# Mutating a minibinder against a DUF72 domain-containing protein

A tryptophan on a surface helix marks the site examined here on a DUF72 domain-containing protein from Betaproteobacteria. The binder is a 79-residue minibinder. All structures and outcomes are computed predictions, and none has been tested experimentally.

Target sequence: MKSNVLIHLGAEDWMHAAWRGRFYPDDLPDEWLLSYYNTQFKTVFLSSRKGGAAGTQDWSNWLSDTLEDFVFIVENSDGLQVPSSDRILVASPDWLVRHVYWLDDAPDLRALARRIAEHAATGVSLFVISREGGLDALQRAQTLREVMGY

Starting binder: MRRRRRRGRKLSPAAHRRIVRQIFRVLRSRARRVDRSGEMPEKVEIFEEEAEELSDEEALEVFRELLREVDELIRRARR

Folding the sequences together gives this model.
């Protein structure tokens, strides 16, 4: 049944200072953050800035820090270089429109529920992504997904 | 003279133990929700004690392996 998970939650980046003392333990070192993030999320969105600045060693560390079912969604940009991996999805603008719901800090949960239902009905994956890292909004989206049965 | 990752040093021994306890508690809690036998929560606790004595890098590797095992357990428990 895990291959049938269609609705995913995550954030843009795992590096959110406001998460320290809330989601992250206060003293958690930066190099442990992504593995800890993976305890709650199976995906992360990387802007062209972060994805474009990443070198080979960064990707090696990130892939080793996460489980094999964890997926990096990387905003496409000219000259983007990423390793060949089925865990790294380079997202075109059209792909982002089809697969990403951008979660703000005061989410319209009715709109999100309609989008989830559409994707569940068509079998097309949906990635619900918080750009600002609003933990309350992420929790509400998590609860909504669970109530809907996904 | 306190050094916070400026020269690649990760954690003092006391900070290492504190962090290991905190993050392994997350895995133990998740396992407890789905494993009524208590076997996986107990395994996590045993490896937490081991990880307290490992290097930062080795402890993180143990954490990732347990994360995989707990995640598999949760997936098998879902309906």
């Amino acid at each position: 049944m895990k291959s049938n998970v269609l609705i995913h939650l995550g954030a843009e980046d795992w590096m959110h200072a406001a998460w320290r003392g809330r989601f992250y333990p206060d003293d958690l070192p930066d190099e442990w953050l992504l593995s800890y993030y993976n305890t709650q999320f199976k995906t992360v969105f990387l802007s062209s800035r972060k994805g474009g600045a990443a070198g080979t060693q960064d990707w090696s560390n990130w892939l080793s820090d996460t489980l094999e079912d964890f997926v990096f969604i990387v905003e496409n940009s000219d000259g983007l270089q990423v390793p060949s991996s089925d865990r790294i999805l380079v997202a075109s603008p059209d792909w982002l429109v089809r697969h990403v719901y951008w979660l703000d800090d005061a989410p319209d949960l009715r709109a999100l529920a309609r989008r989830i239902a559409e994707h569940a009905a068509t079998g097309v994956s949906l990635f619900v992504i918080s750009r600002e890292g609003g933990l309350d909004a992420l929790q509400r989206a998590q609860t909504l997904r669970e109530v809907m049965g996904y | 003279m306190r050094r916070r990752r400026r020269r690649g040093r990760k954690l003092s021994p006391a900070a290492h133990r504190r962090i290991v306890r905190q993050i392994f508690r997350v895995l133990r809690s998740r396992a407890r929700r789905v494993d009524r036998s208590g076997e996986m929560p107990e395994k996590v606790e045993i490896f937490e004690e081991e990880a307290e004595e490992l290097s930062d890098e080795e402890a993180l590797e143990v954490f990732r392996e347990l994360l995989r095992e707990v995640d598999e357990l949760i997936r098998r428990a879902r309906r």

The target's tryptophan, Trp32, lies near Ser35, Tyr36 and Thr39, with charged residues on the surrounding loops. The binder meets this surface mainly through helices 1 and 3. Each round mutates the running best, and only predicted improvements are carried forward.

## 1. p.Lys10Arg and p.Arg75Lys

With p.Lys10Arg and p.Arg75Lys on the binder, predicted affinity increases over the starting design, and both are kept. Loop position 10 makes no lasting target contact with either side chain. On helix 3, Lys75 retains the arginine's salt bridge to target Asp69 and its proximity to the like-charged target Lys42. These contacts do not explain the gain, and neither mutation can be credited alone.

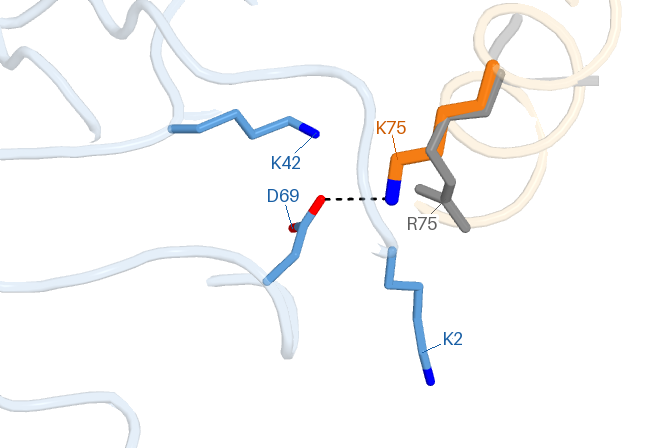
Binder p.Arg75Lys near target Lys42 and Asp69, with the old side chain gray, the new one orange and target residues blue. In every panel, a dashed line is a polar contact in that particular model; the text goes by what most predictions agree on, which may be fewer bonds.

## 2. p.Lys75Glu

Introduced into this binder, p.Lys75Glu is a predicted setback for binding. Reversing the charge swaps the relationships: Glu75 pairs with target Lys42 but sits near the negative target Asp69. Pairing with Asp69 appears to be the more useful arrangement, and Lys75 stays.

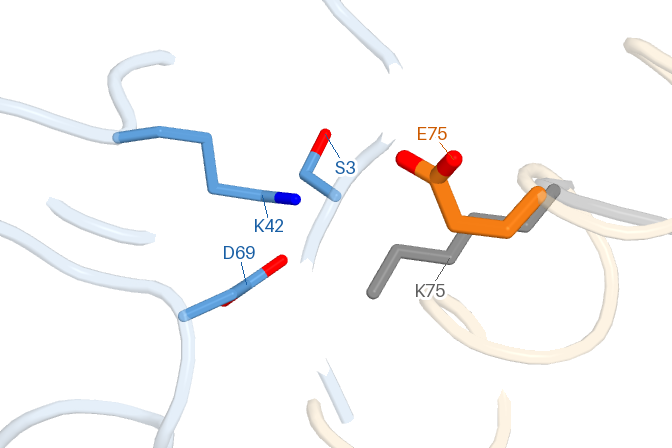
Binder p.Lys75Glu with target Lys42 and Asp69.

## 3. p.Arg68Gln

For p.Arg68Gln, the computed binding verdict is strongly unfavorable. Arg68 on helix 3 rests against target Leu67 and, in the model of the running best, forms a salt bridge with target Glu68. Neutral glutamine keeps only the Leu67 contact, suggesting that the positive charge matters.

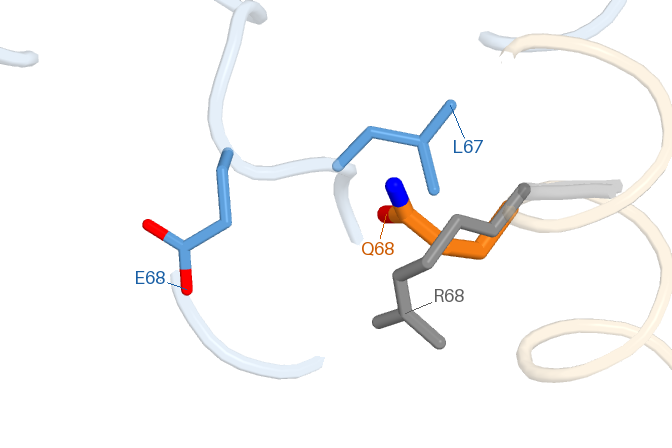
Binder p.Arg68Gln with target Leu67 and Glu68.

## 4. p.Leu60Asn

Against the target, the p.Leu60Asn variant is predicted to perform far worse than the running best. Position 60 on helix 3 still touches target Trp32, and binder Phe63 now does too. A short, polar amide probably covers the indole ring less effectively than leucine, and it gains no hydrogen bond to the target in return.

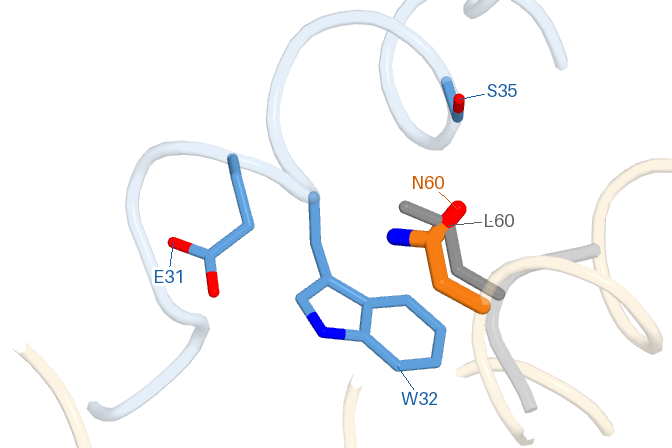
Binder p.Leu60Asn with target Glu31, Trp32 and Ser35.

## 5. p.Arg68Leu

With p.Arg68Leu on the binder, predicted affinity falls far below that of the running best. Leucine, like glutamine, preserves the contact with target Leu67 and loses the salt bridge to target Glu68. That polar and hydrophobic replacements both fare badly strengthens the case for the charge.

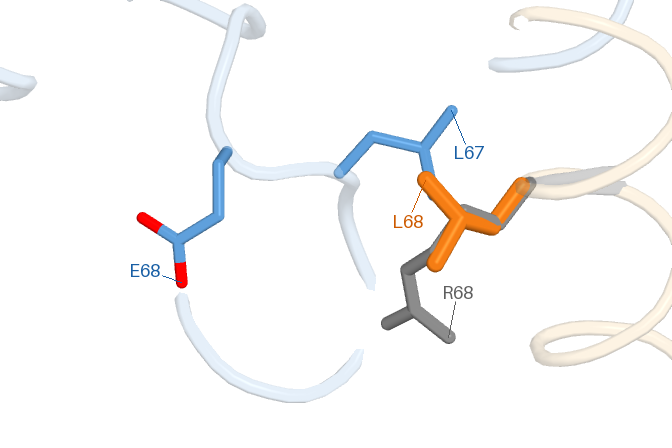
Binder p.Arg68Leu with target Leu67 and Glu68.

## 6. p.Ala59Pro

In this binder, p.Ala59Pro is a large setback for predicted binding. Ala59 only grazes target Trp32, whereas proline presses against it. Binder Leu11 also reaches Trp32 and binder Val26 meets target Gln40, but binder Ile19 leaves target Asp27 and binder Arg30 approaches the like-charged target Lys42. Proline lacks a backbone amide hydrogen and may distort helix 3 enough to outweigh the added packing.

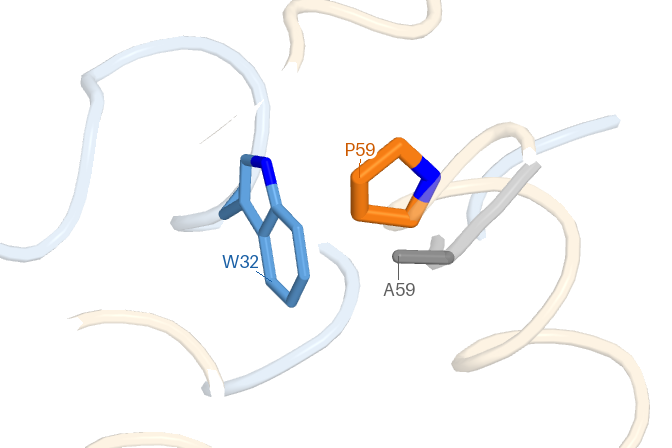
Binder p.Ala59Pro with target Trp32.

## 7. p.Arg10Leu and p.Ile23Leu

For p.Arg10Leu with p.Ile23Leu, the predicted binding verdict is strongly unfavorable. Position 10 still has no stable target partner, and Leu23 on helix 1 contacts target Trp32 and Tyr36 as isoleucine does. The contacts leave the loss unexplained, and either mutation could be responsible.

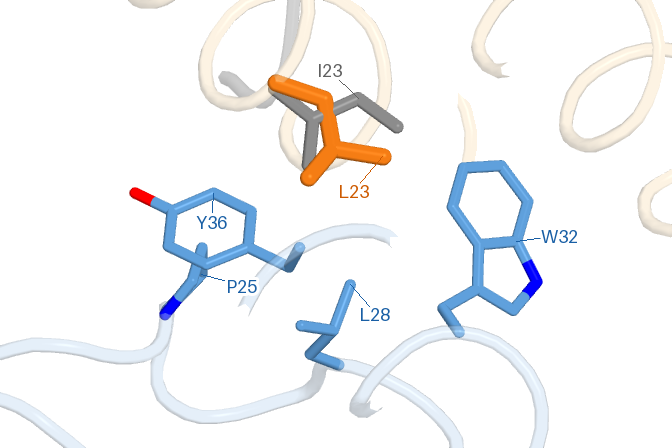
Binder p.Ile23Leu with target Pro25, Leu28, Trp32 and Tyr36.

## 8. p.Leu67Ile and p.Asp71Leu

The variant carrying p.Leu67Ile and p.Asp71Leu is predicted to perform far worse than the running best. On helix 3, binder Leu67 originally nestles against target Asn38, Thr39 and Leu67. Binder Asp71 touches that same target leucine and pairs with target Lys42, close to the like-charged target Asp69. The variant cannot be placed reliably on the target, so its contacts are unknown. Altered branching at 67 and lost charge at 71 are both plausible causes.

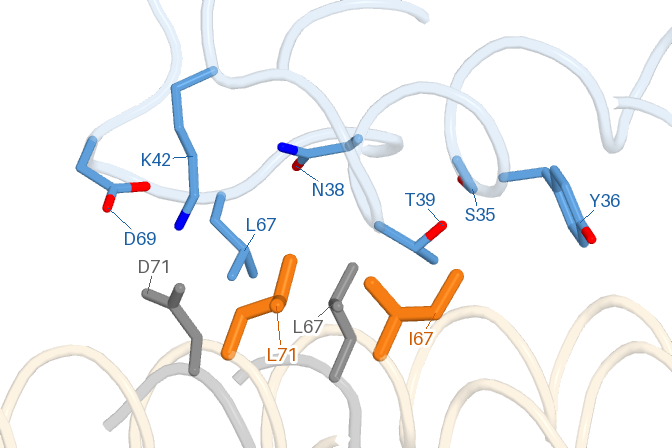
Binder p.Leu67Ile and p.Asp71Leu with target Asn38, Thr39, Lys42, Leu67 and Asp69.

## 9. p.Ile23Met

With p.Ile23Met, modelled affinity decreases relative to the running best. Methionine keeps the contacts with target Trp32 and Tyr36 and extends to target Leu28, while binder Asp56 comes against Trp32. The longer, more flexible chain may cost more to hold in place than these contacts repay.

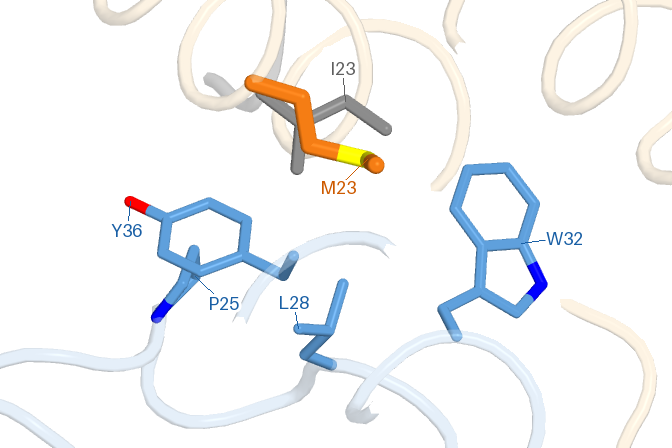
Binder p.Ile23Met with target Leu28, Trp32 and Tyr36.

## 10. p.Leu60His

Introduced into this binder, p.Leu60His is a predicted improvement for binding and joins the running best. Histidine retains leucine's contact with target Trp32 and adds a hydrogen bond to target Ser35. Binder Ile23 also gains contact with target Leu28, and binder Phe63 with Trp32. The imidazole ring seems to combine a broad packing surface with a well-placed polar atom, which asparagine does not achieve.

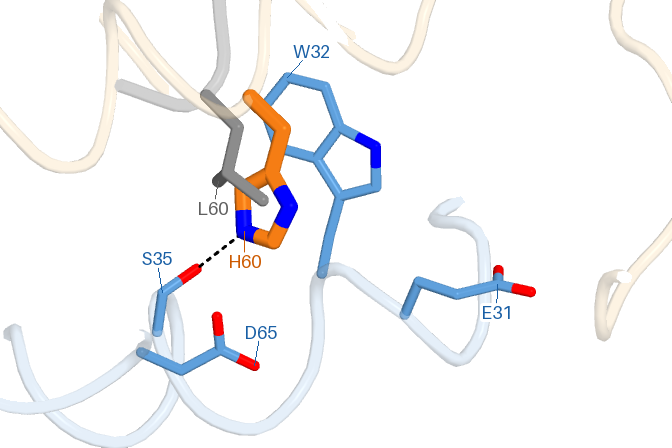
Binder p.Leu60His with target Glu31, Trp32, Ser35 and Asp65.

## 11. p.Arg64Gln

For p.Arg64Gln, the computed binding verdict is unfavorable. Arg64 on helix 3 lies against target Asp65 and forms a salt bridge with it. Glutamine instead makes hydrogen bonds to target Ser35 and Asp65, which apparently do not make up for the charge pair.

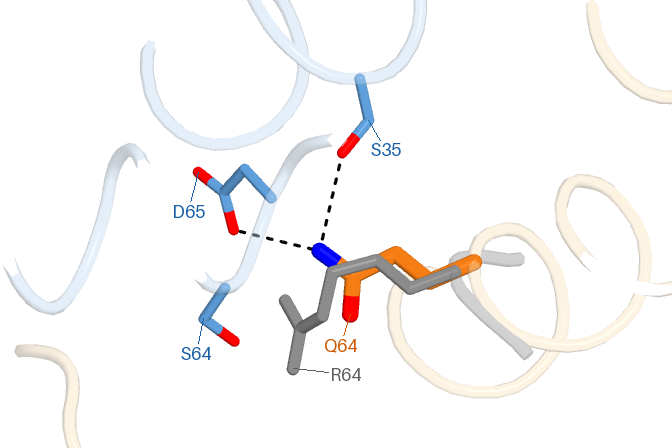
Binder p.Arg64Gln with target Ser35, Ser64 and Asp65.

## 12. p.Gln22Glu

Against the target, the p.Gln22Glu variant is predicted to perform about on par with the running best and is not adopted. Both side chains reach from helix 1 to target Pro25. Their shapes are similar, and the contact appears indifferent to the added charge.

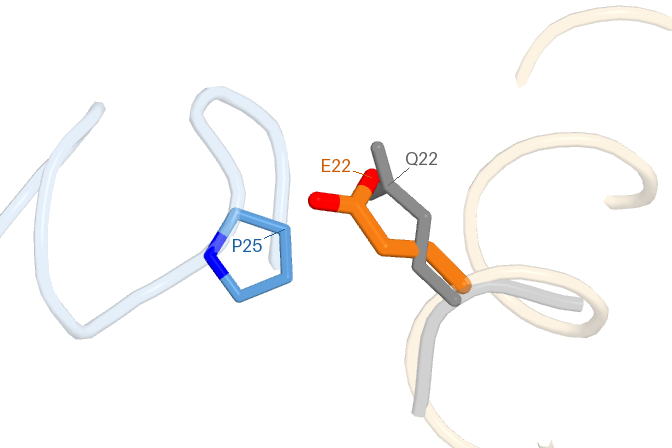
Binder p.Gln22Glu with target Pro25.

## 13. p.Arg4Ile and p.Leu67Ala

With p.Arg4Ile and p.Leu67Ala, predicted affinity drops sharply relative to the running best. Loop position 4 has no persistent target contact before or after. Binder Ala67 loses target Asn38 and Thr39 and only brushes target Leu67. Lost hydrophobic packing is the likelier cause, although the two mutations are not tested separately.

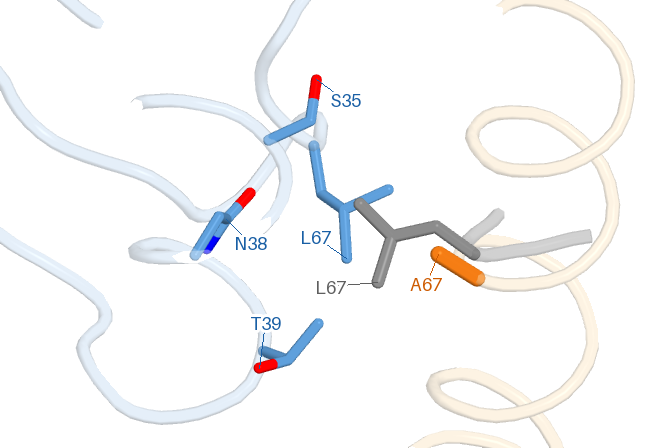
Binder p.Leu67Ala with target Asn38, Thr39 and Leu67.

## 14. p.Ile23Val

In this binder, p.Ile23Val improves predicted binding and is carried forward. Valine gives up target Leu28 but holds target Trp32 and Tyr36, while binder Asp56 gains both packing and a hydrogen bond with Trp32. A smaller side chain that keeps isoleucine's beta branch may let the helices settle better around the tryptophan.

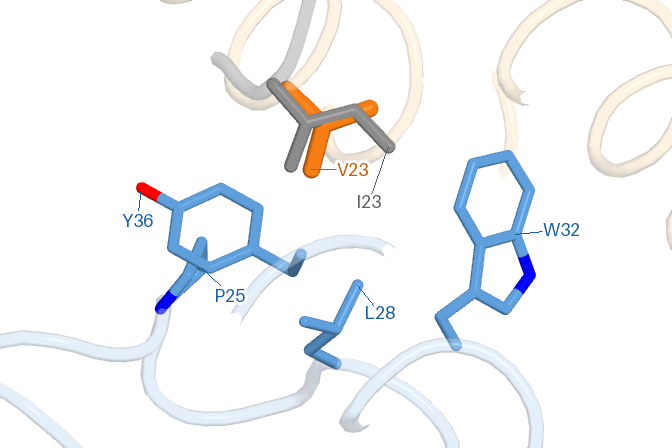
Binder p.Ile23Val with target Leu28, Trp32 and Tyr36.

## 15. p.Val23Trp and p.Arg30Thr

For p.Val23Trp with p.Arg30Thr, the predicted binding verdict is strongly unfavorable. Trp23 touches target Leu28 as well as Trp32 and Tyr36, while Thr30 on helix 1 loses arginine's hydrogen bond to the backbone of target Thr39. The binder shifts: its Arg64 gains hydrogen bonds to target Ser64, but target Trp32 loses the hydrogen bond with binder Asp56 and the packing from binder Ala59 and Phe63. Crowding at 23, the missing anchor at 30, or both could be responsible.

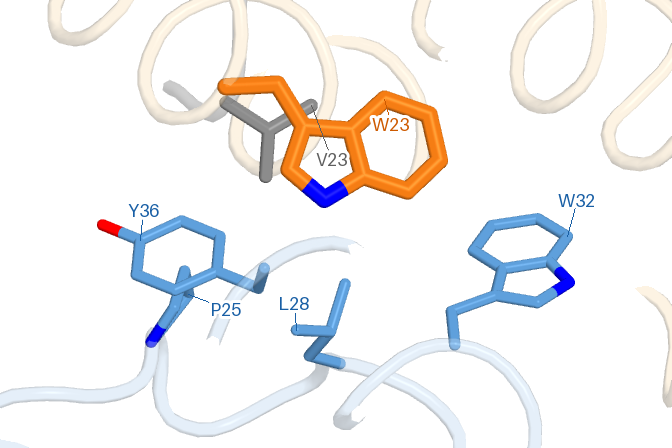
Binder p.Val23Trp with target Leu28, Trp32 and Tyr36.

## 16. p.His60Val

Against the target, the p.His60Val variant is predicted to perform far worse than the running best. Valine touches target Trp32 but cannot keep the hydrogen bond to target Ser35. Binder Asp56 stops packing against Trp32 and nears the like-charged target Glu31, although binder Phe24 and Arg64 gain contacts with Trp32 and Ser35, respectively. Since leucine also lacks the hydrogen bond, valine's shorter reach and weaker helix preference may add to the loss.

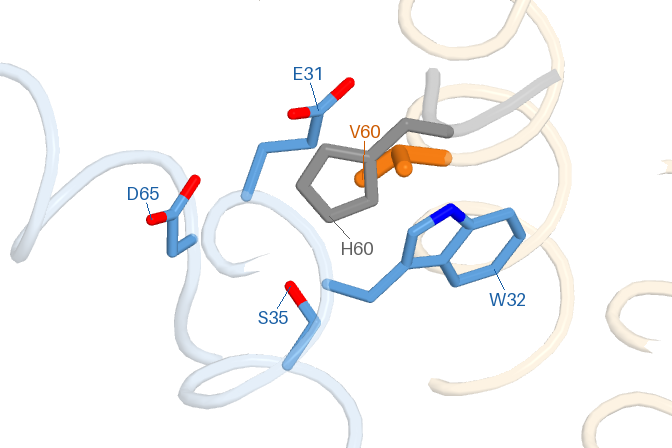
Binder p.His60Val with target Glu31, Trp32 and Ser35.

## The resulting design and the target's preferences

The best design overall carries p.Lys10Arg, p.Ile23Val, p.Leu60His and p.Arg75Lys. It is predicted to bind far better than the starting design, with a confidently modelled interface.

Final binder: MRRRRRRGRRLSPAAHRRIVRQVFRVLRSRARRVDRSGEMPEKVEIFEEEAEELSDEEAHEVFRELLREVDELIKRARR

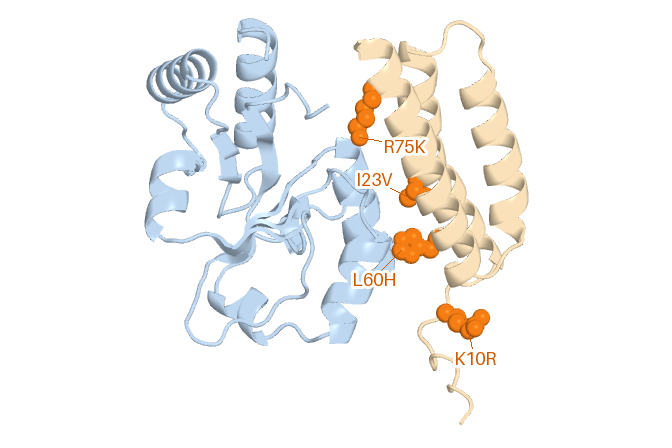
The final complex, with the target pale blue, the binder pale orange and side chains that differ from the start as orange spheres.

The predictions favor a binder that surrounds target Trp32, here with Val23, Asp56, Ala59, His60 and Phe63. Position 23 does best with a compact, beta-branched hydrophobic residue, and position 60 with a ring that can also hydrogen-bond to target Ser35. Binder Leu67 appears to supply important packing, and Arg30 and Asp71 polar anchors, though evidence for these comes only from paired mutations.

The predictions also favor positive side chains at binder positions 64, 68 and 75, near target Asp65, Glu68 and Asp69, although the Glu68 salt bridge is absent from the final model. They argue against removing or reversing those charges, proline at 59, asparagine or valine at 60, and longer side chains at 23, even when such mutations add contacts.